Q: What surface of the DUF1292 domain-containing protein from Ligilactobacillus salivarius does this nanobody cover? Both chains are numbered sequentially.

Target: MKINFKDEKTEDIYKVGNVIKDECNILYLITTNSDGGYSVIDLSNNQVFGTYKTLEDLIMNIGDEGDKLINVEINEI

Starting nanobody: QVKLEESGGGLVQAGGSLRLSCAASGSISSIYNTGWFRQAPGKEREFVADIPVLNDNTYYADSVKGRFTIYRDNYKNTVYLQMNSLKPEDTAVYYCNAMLQGVRRRYWGQGTQVTVSS

Predicted complex (target, then binder):
């Protein structure tokens, strides 16, 4: 059985180092973790939203058509 | 299954205060956070505030920051939204929501009407 996302843009944006903004303006950071997998960090609440063994698992659990890849910068103050 | 029941809405004069309540029941052990959205007539539903289950690291929309406070009573499994310095533009149906850990899907309450008169 083959499962296809209709929005290929959504799949392409879930990569390590990317910051994703959802329709609610919540920011998530995609990272690797020390267990050899991936984590989604909720930058609004400063905590791990979820951990996943593969990027495919990550996308299956958190992928959403309303997500956008954004460019961000962090400034020392 | 998570069930959310809102209460505390009503009519209030500008500058006034209201406290909304959201009681959670069912399979609540998997909840990541609980929060509030609102929808005014003719507008899209917008985020207001949320609070994670594991800590008090709250997050607010810019439009309500400093005026609204979200907090939790774990004994009652209830999340509150204290709304102060209310403005006519805060008029909306307020929806409680919960998100499960690791899965981006929201469970919604039925909503409670807040009306702020000038």
């Amino acid at each position: 059985m083959k499962i296809n996302f209709k929005d290929e843009k959504t799949e392409d944006i879930y990569k390590v180092g990317n910051v994703i903004k959802d329709e609610c303006n919540i920011l998530y950071l995609i990272t690797t973790n020390s267990d050899g997998g991936y984590s989604v960090i909720d930058l609004s609440n400063n905590q791990v939203f979820g951990t996943y063994k593969t990027l495919e698992d990550l996308i299956m659990n958190i992928g959403d058509e309303g997500d956008k890849l954004i460019n961000v910068e962090i400034n020392e103050i | 299954q998570v069930k959310l029941e809102e209460s505390g809405g009503g009519l209030v004069q500008a500058g006034g205060s209201l406290r909304l309540s959201c009681a959670a029941s069912g399979s609540i052990s998997s909840i990541y956070n609980t929060g509030w959205f609102r929808q005014a007539p003719g507008k899209e539903r917008e985020f207001v505030a949320d609070i994670p289950v594991l800590n008090d690291n709250t997050y607010y929309a810019d439009s309500v920051k400093g005026r609204f406070t979200i907090y939790r009573d774990n004994y009652k499994n209830t999340v509150y939204l204290q709304m102060n310095s209310l403005k006519p533009e805060d008029t909306a149906v307020y929806y409680c929501n919960a998100m499960l850990q690791g899965v981006r899907r929201r469970y919604w309450g039925q909503g409670t009407q807040v009306t702020v008169s000038s």

A: It covers the target's strand residues I26, Y28, D42, Q47 to F49 and Y52, loop residues including C24, S44 and N45, and helical N61 and I62. All three CDRs take part, with some help from the framework. Every structure and outcome here comes from computation, not from laboratory measurement.

Q: What does S30N+P52N+R104S, one edit in each CDR, do to the starting design?

A: Predicted affinity falls sharply. Binder S30 has no lasting contact, P52 rests against target N45 and Q47, and R104 forms salt bridges with target D22 and D67 while lying against Y28, F49 and I62. The mutant has no reliable pose, so the loss cannot be assigned to one edit.

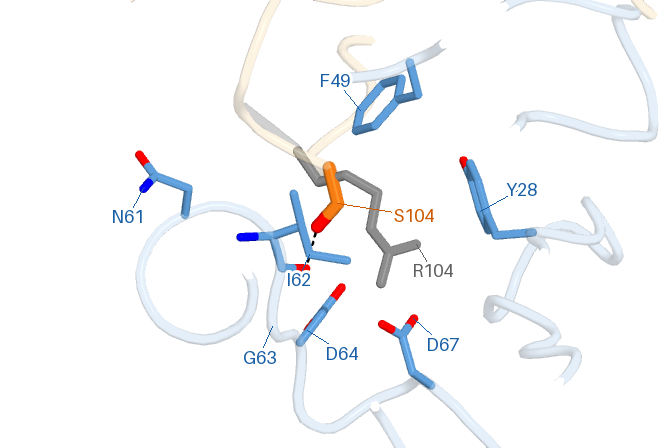
R104S is shown near target Y28, F49, I62 and D67, with the old side chain gray, the new one orange and target residues blue. The close-ups each come from a single predicted structure, whose polar contacts are dashed; the text goes by what most predictions agree on, which may be fewer bonds.

Q: And P52N alone?

A: It ranks far lower than the start. No trustworthy pose emerges to show what asparagine does beside target N45 and Q47. Proline's rigid ring may help hold CDR2 in shape in this version of the binder.

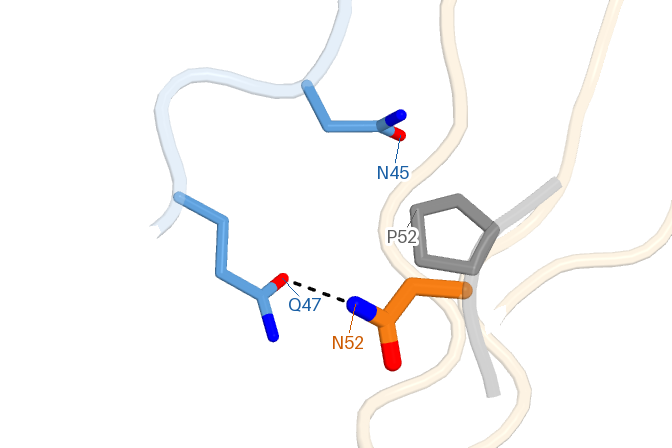
P52N is shown beside target N45 and Q47.

Q: What about P52N+R104S+R105T, with the last two in CDR3?

A: Computed binding goes up, and this becomes the current lead. Binder N52 keeps contact with target N45 and hydrogen bonds to Q47. S104 gives up arginine's salt bridges but hydrogen bonds to the target backbone at N61, I62 and now G63. Position 105 makes no lasting contact before or after. The binder's framework gains contacts, F37 with target E23 and F47 with C24, while CDR2 loses some hydrogen bonds and gains another. Evidently P52N depends on its context, and no single edit can take the credit.

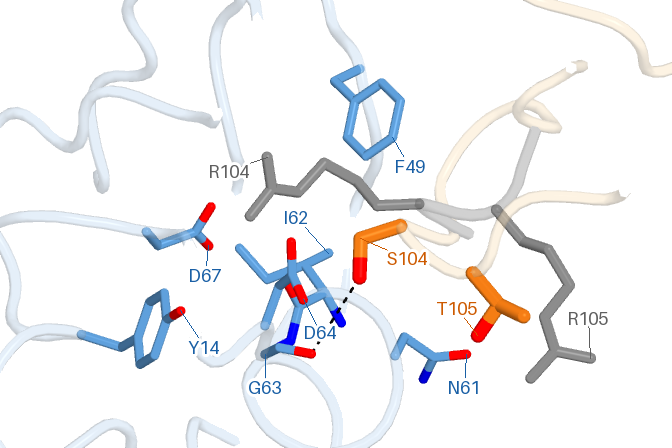
R104S+R105T is shown with target N61, I62, G63 and D67.

Q: How does G102L in CDR3 compare with that lead?

A: It is predicted to diminish binding greatly. The backbone of binder G102 hydrogen bonds to the backbone of target F49 and to Y52. The mutant cannot be placed confidently; such a close approach probably leaves no room for a side chain.

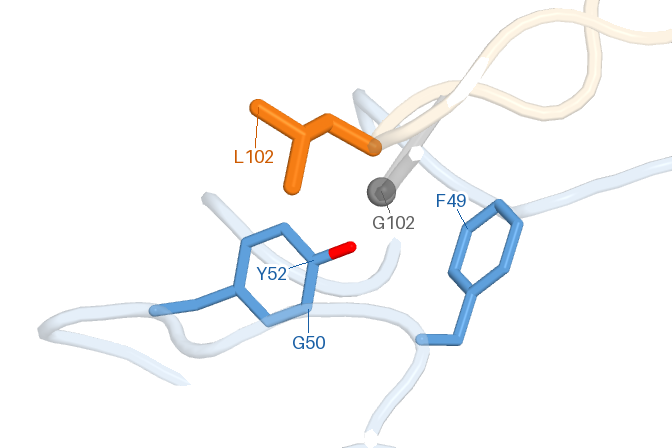
G102L is shown with target F49, G50 and Y52.

Q: What happens with M99E, also in CDR3?

A: The mutant ranks lower. Both methionine and glutamate lie against target F49, so the contact survives, but a charged carboxylate is presumably a poorer partner for an aromatic ring than a nonpolar chain is.

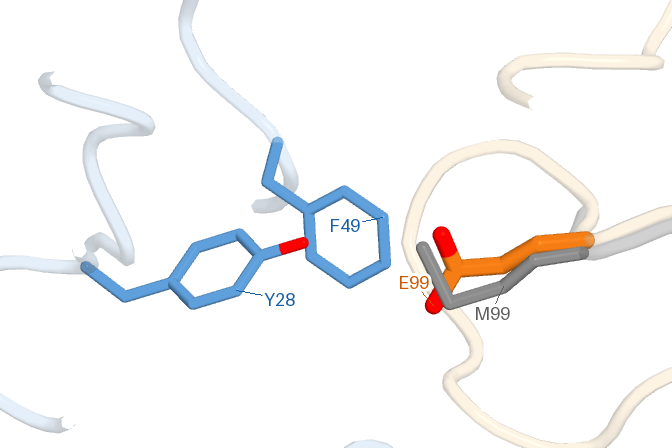
M99E is shown beside target Y28 and F49.

Q: And S104D?

A: Computed binding goes down steeply. Binder S104 sits against target I62 and bonds to the backbone around it, while the aspartate mutant has no dependable pose. Serine and arginine can both donate hydrogen bonds to backbone carbonyls. Aspartate's side chain cannot, and nearby acidic target residues may repel it.

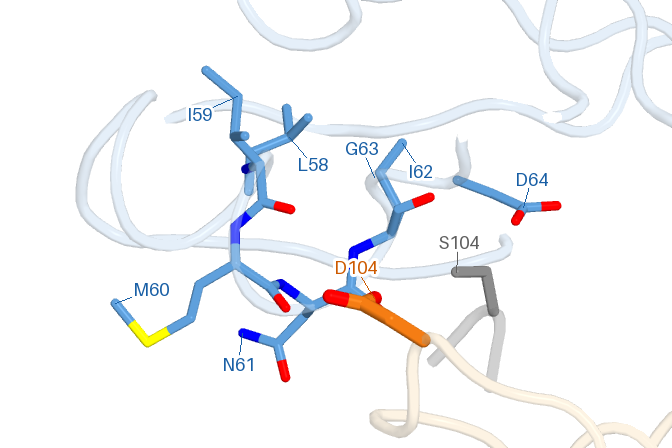
S104D is overlaid on the earlier design's pose, near target N61, I62, G63 and D64.

Q: What comes of Y59H+Q101T+G102S, spanning CDR2 and CDR3?

A: A large fall in predicted affinity. In the current lead, binder Y59 lies against target I26 and hydrogen bonds to S44 and N45, while Q101 bonds to the backbone of target V48 and F49. Shorter side chains may not reach, and serine may crowd position 102, but no credible pose is available to separate these possibilities.

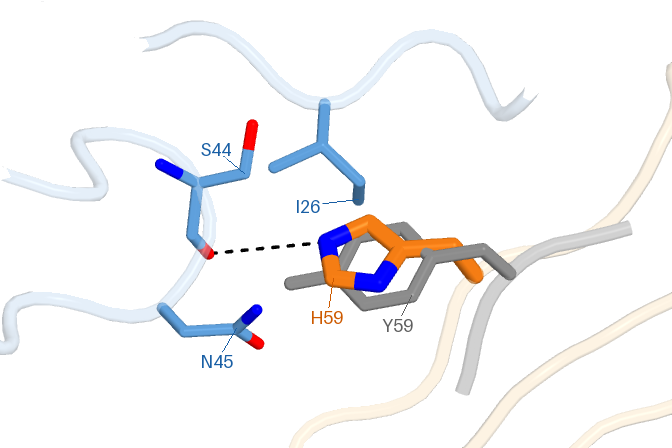
Y59H is shown with target I26, S44 and N45.

Q: How about Y32F+N55G+V103L, spread over the three CDRs?

A: This is expected to reduce affinity severely. Binder Y32 hydrogen bonds to target D42 and lies against Q47 and F49, N55 bonds to the backbone of target N45, and V103 only grazes F49 and N61. The mutant's placement is uncertain. Removing the tyrosine hydroxyl and the asparagine amide plausibly costs two polar anchors.

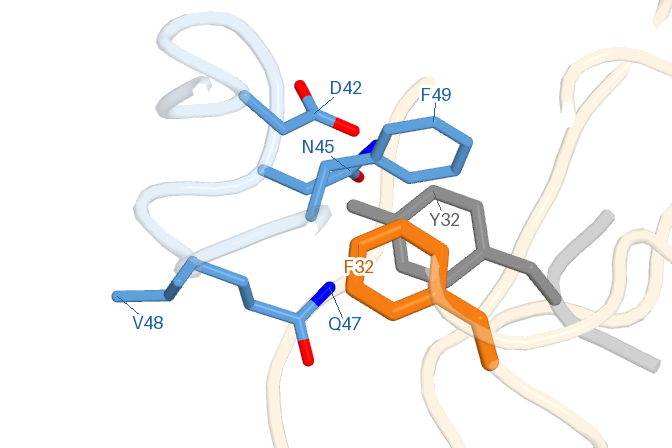
Y32F is shown with target D42, Q47 and F49.

Q: What does L54N+G102Y+S104D do?

A: It ranks far below the current lead. Binder L54, in CDR2, normally leans on target Q47, but this mutant yields no reliable complex. S104D is already damaging alone, and tyrosine adds bulk where glycine approaches the target strand, so little can be learned about L54N.

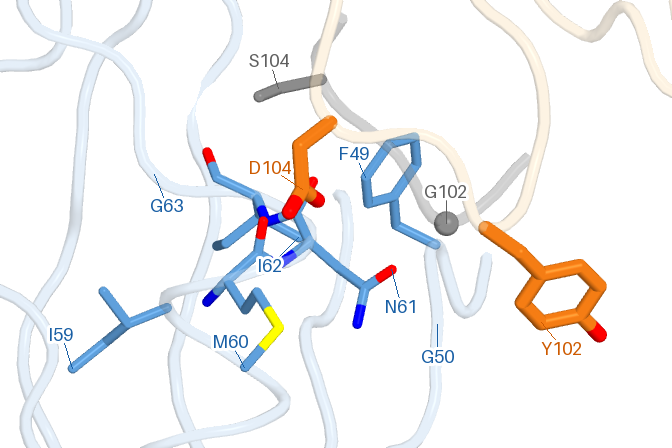
S104D and G102Y are overlaid on the earlier design's pose, with target F49, G50, N61 and I62.

Q: And Q101Y+V103H+S104E, all within CDR3?

A: Predicted affinity falls a long way, and no convincing pose remains. Tyrosine replaces the binder amide that bonds to the backbone of target V48 and F49, histidine enlarges a marginal contact, and glutamate brings negative charge toward target I62. The last echoes S104D, though any of the three could contribute.

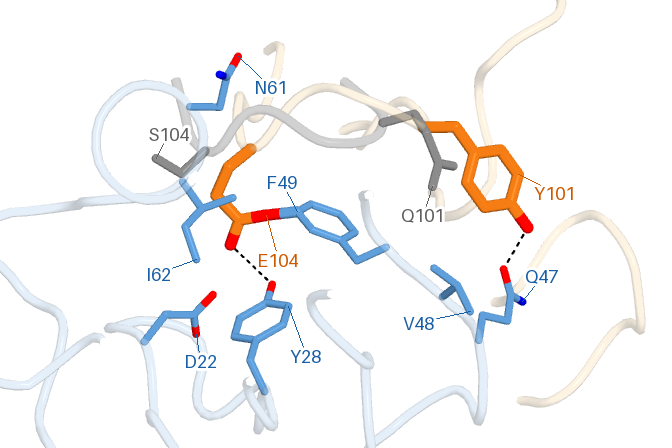
S104E and Q101Y are shown with target V48, F49, N61 and I62.

Q: What about R106F, near the end of CDR3?

A: Computed binding goes down heavily. Binder R106 only brushes target D22 and C24, and the mutant has no dependable pose, so the contacts do not explain a loss this large. A positive charge may suit this acidic loop better than an aromatic ring.

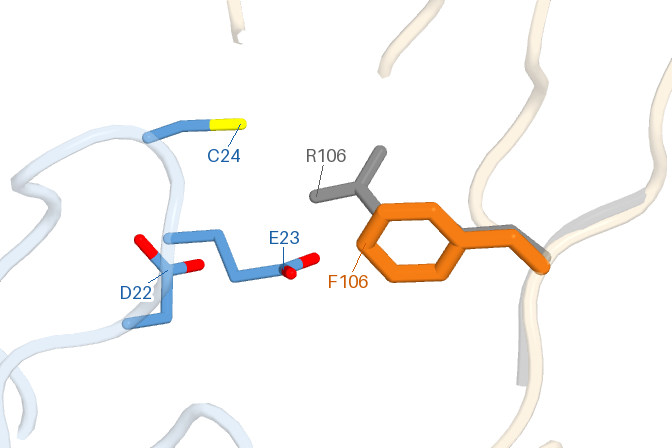
R106F is overlaid on the earlier design's pose, beside target D22, E23 and C24.

Q: How does N33S in CDR1 fare?

A: It is predicted to boost binding, and is carried forward into the current lead. Binder N33 just skims target N45, and serine makes no lasting contact, while binder D50 gains a contact with target C24. The benefit may be indirect, with the smaller residue letting its neighbours settle.

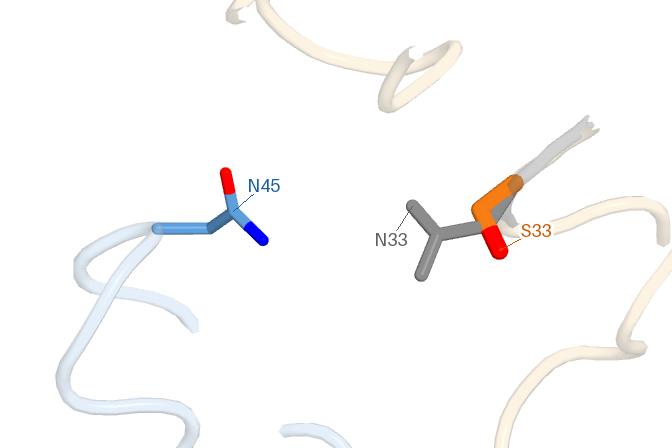
N33S is shown near target N45.

Q: What about L54G+D56G+R106K, in CDR2 and CDR3?

A: Predicted affinity rises, making this the current lead. Binder position 54 now only grazes target Q47, and 56 has no lasting contact either way. R106, which in the N33S design forms a salt bridge with target D22, becomes a lysine lightly touching E23 and C24. Binder D50 loses its contact with C24, but Y32 gains a hydrogen bond to target Q47. The glycines may let CDR2 relax, though the edits are not tested separately and the contacts explain little of the gain.

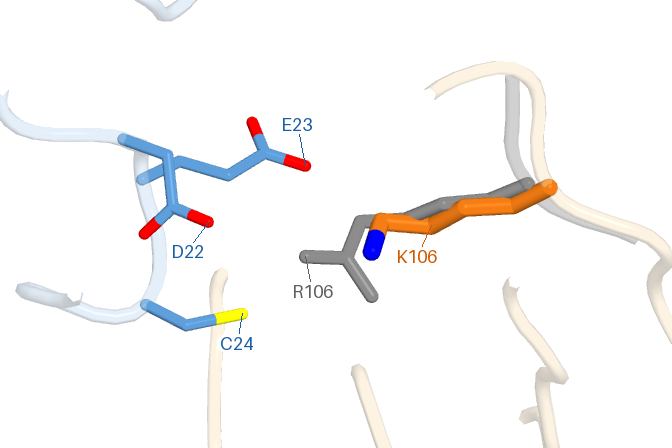
R106K is shown beside target D22, E23 and C24.

Q: What is the effect of Y32L?

A: The mutant ranks much lower, with no trustworthy pose. Binder Y32 now hydrogen bonds to both target D42 and Q47 and lies against F49. Leucine offers neither the hydroxyl nor the flat ring, which probably explains the loss.

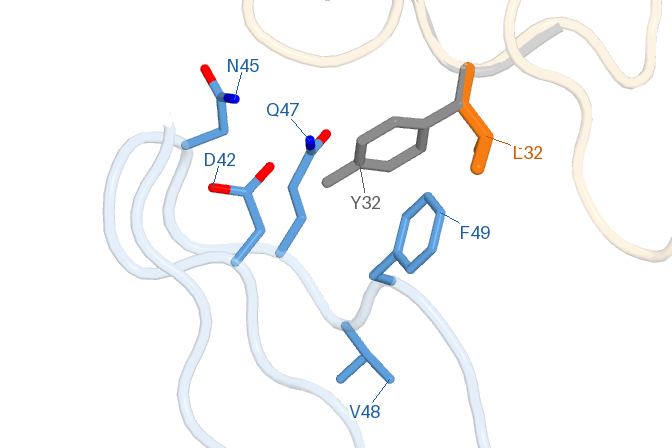
Y32L is overlaid on the earlier design's pose, with target D42, Q47 and F49.

Q: And N52L?

A: It is expected to reduce affinity greatly. Leucine still touches target N45 but lacks asparagine's hydrogen bond to Q47, and binder N55 loses a hydrogen bond to N45 too. The current lead seems to rely on this polar network, although the starting design manages with proline here.

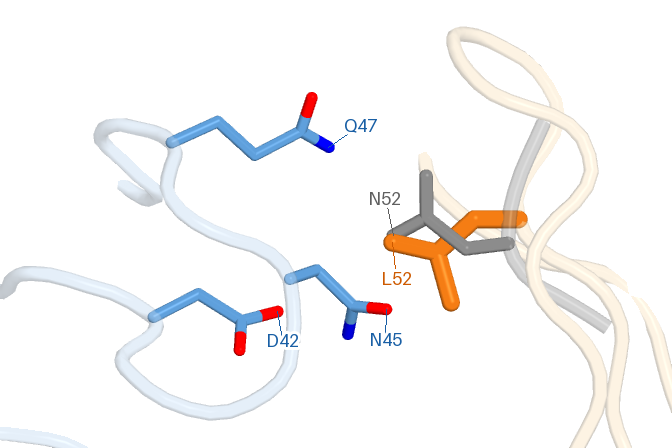
N52L is shown with target D42, N45 and Q47.

Q: What does Y32F+Y59R+S104P give?

A: A steep drop in computed binding, and no credible pose. Phenylalanine lacks the hydroxyl that reaches target D42 and Q47, arginine replaces the ring lying against I26, S44 and N45, and proline has no backbone NH or hydroxyl to offer around N61 and I62. Three anchors change together, so none can be singled out.

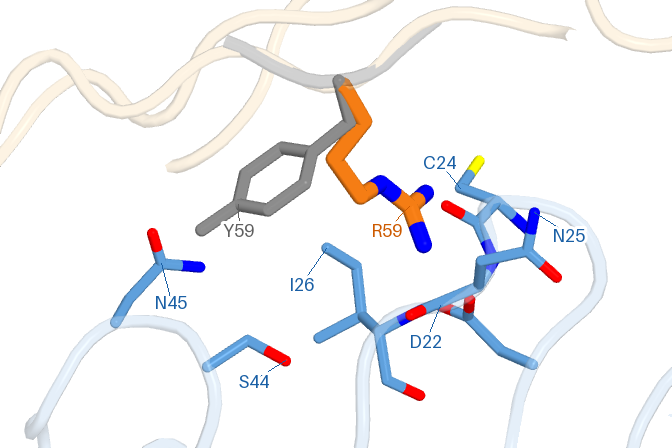
Y59R is overlaid on the earlier design's pose, with target I26, S44 and N45.

Q: And N57T+L100W+G102F, in CDR2 and CDR3?

A: This is predicted to diminish binding markedly. Binder N57 hydrogen bonds to target N45, L100 only skims F49, and G102 bonds to F49 and Y52. The mutant cannot be positioned reliably. Crowding at 102 would fit the G102L result, but the other edits may also hurt.

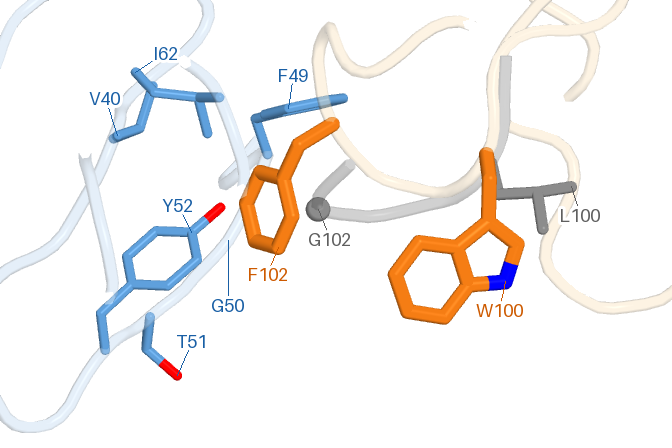
G102F and L100W are overlaid on the earlier design's pose, with target F49, G50 and Y52.

Q: Which design comes out on top?

A: The one carrying N33S+P52N+L54G+D56G+R104S+R105T+R106K. It ranks far higher than the start, and its interface is predicted with confidence.

Final nanobody: QVKLEESGGGLVQAGGSLRLSCAASGSISSIYSTGWFRQAPGKEREFVADINVGNGNTYYADSVKGRFTIYRDNYKNTVYLQMNSLKPEDTAVYYCNAMLQGVSTKYWGQGTQVTVSS

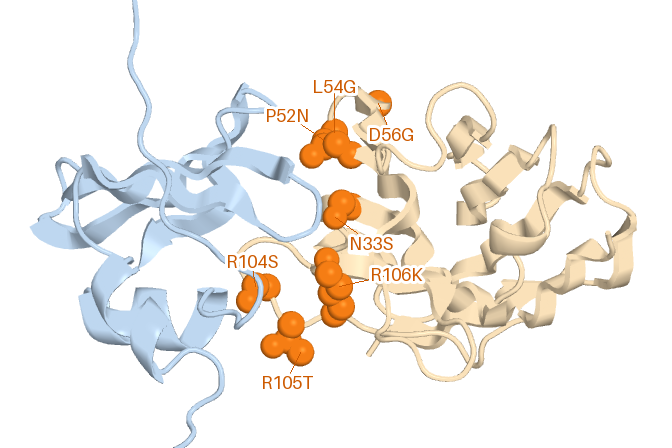
The whole final complex is shown with the target pale blue, the binder pale orange and side chains that differ from the start as orange spheres.

Q: What does this target want from a binder?

A: The predictions favor a CDR3 that hydrogen bonds to exposed target backbone: glutamine at binder 101 for V48 and F49, glycine at 102 for F49, and serine at 104 for N61 to G63. They also favor nonpolar methionine at 99 against target F49, and tyrosine at 32 for D42 and Q47.

Around target N45, the preferred design has asparagines at binder 52, 55 and 57 and tyrosine at 59, while framework F37 and F47 cover target C24. Asparagine at 52 works only alongside other edits, and the residues at 55, 57, 59 and 101 are never varied alone. Serine is favored at 33, and the top design has glycines at 54 and 56 and keeps a positive charge at 106.

The predictions argue against a side chain at binder 102, acidic residues at 99 or 104, leucine at 32 or 52, and phenylalanine at 106.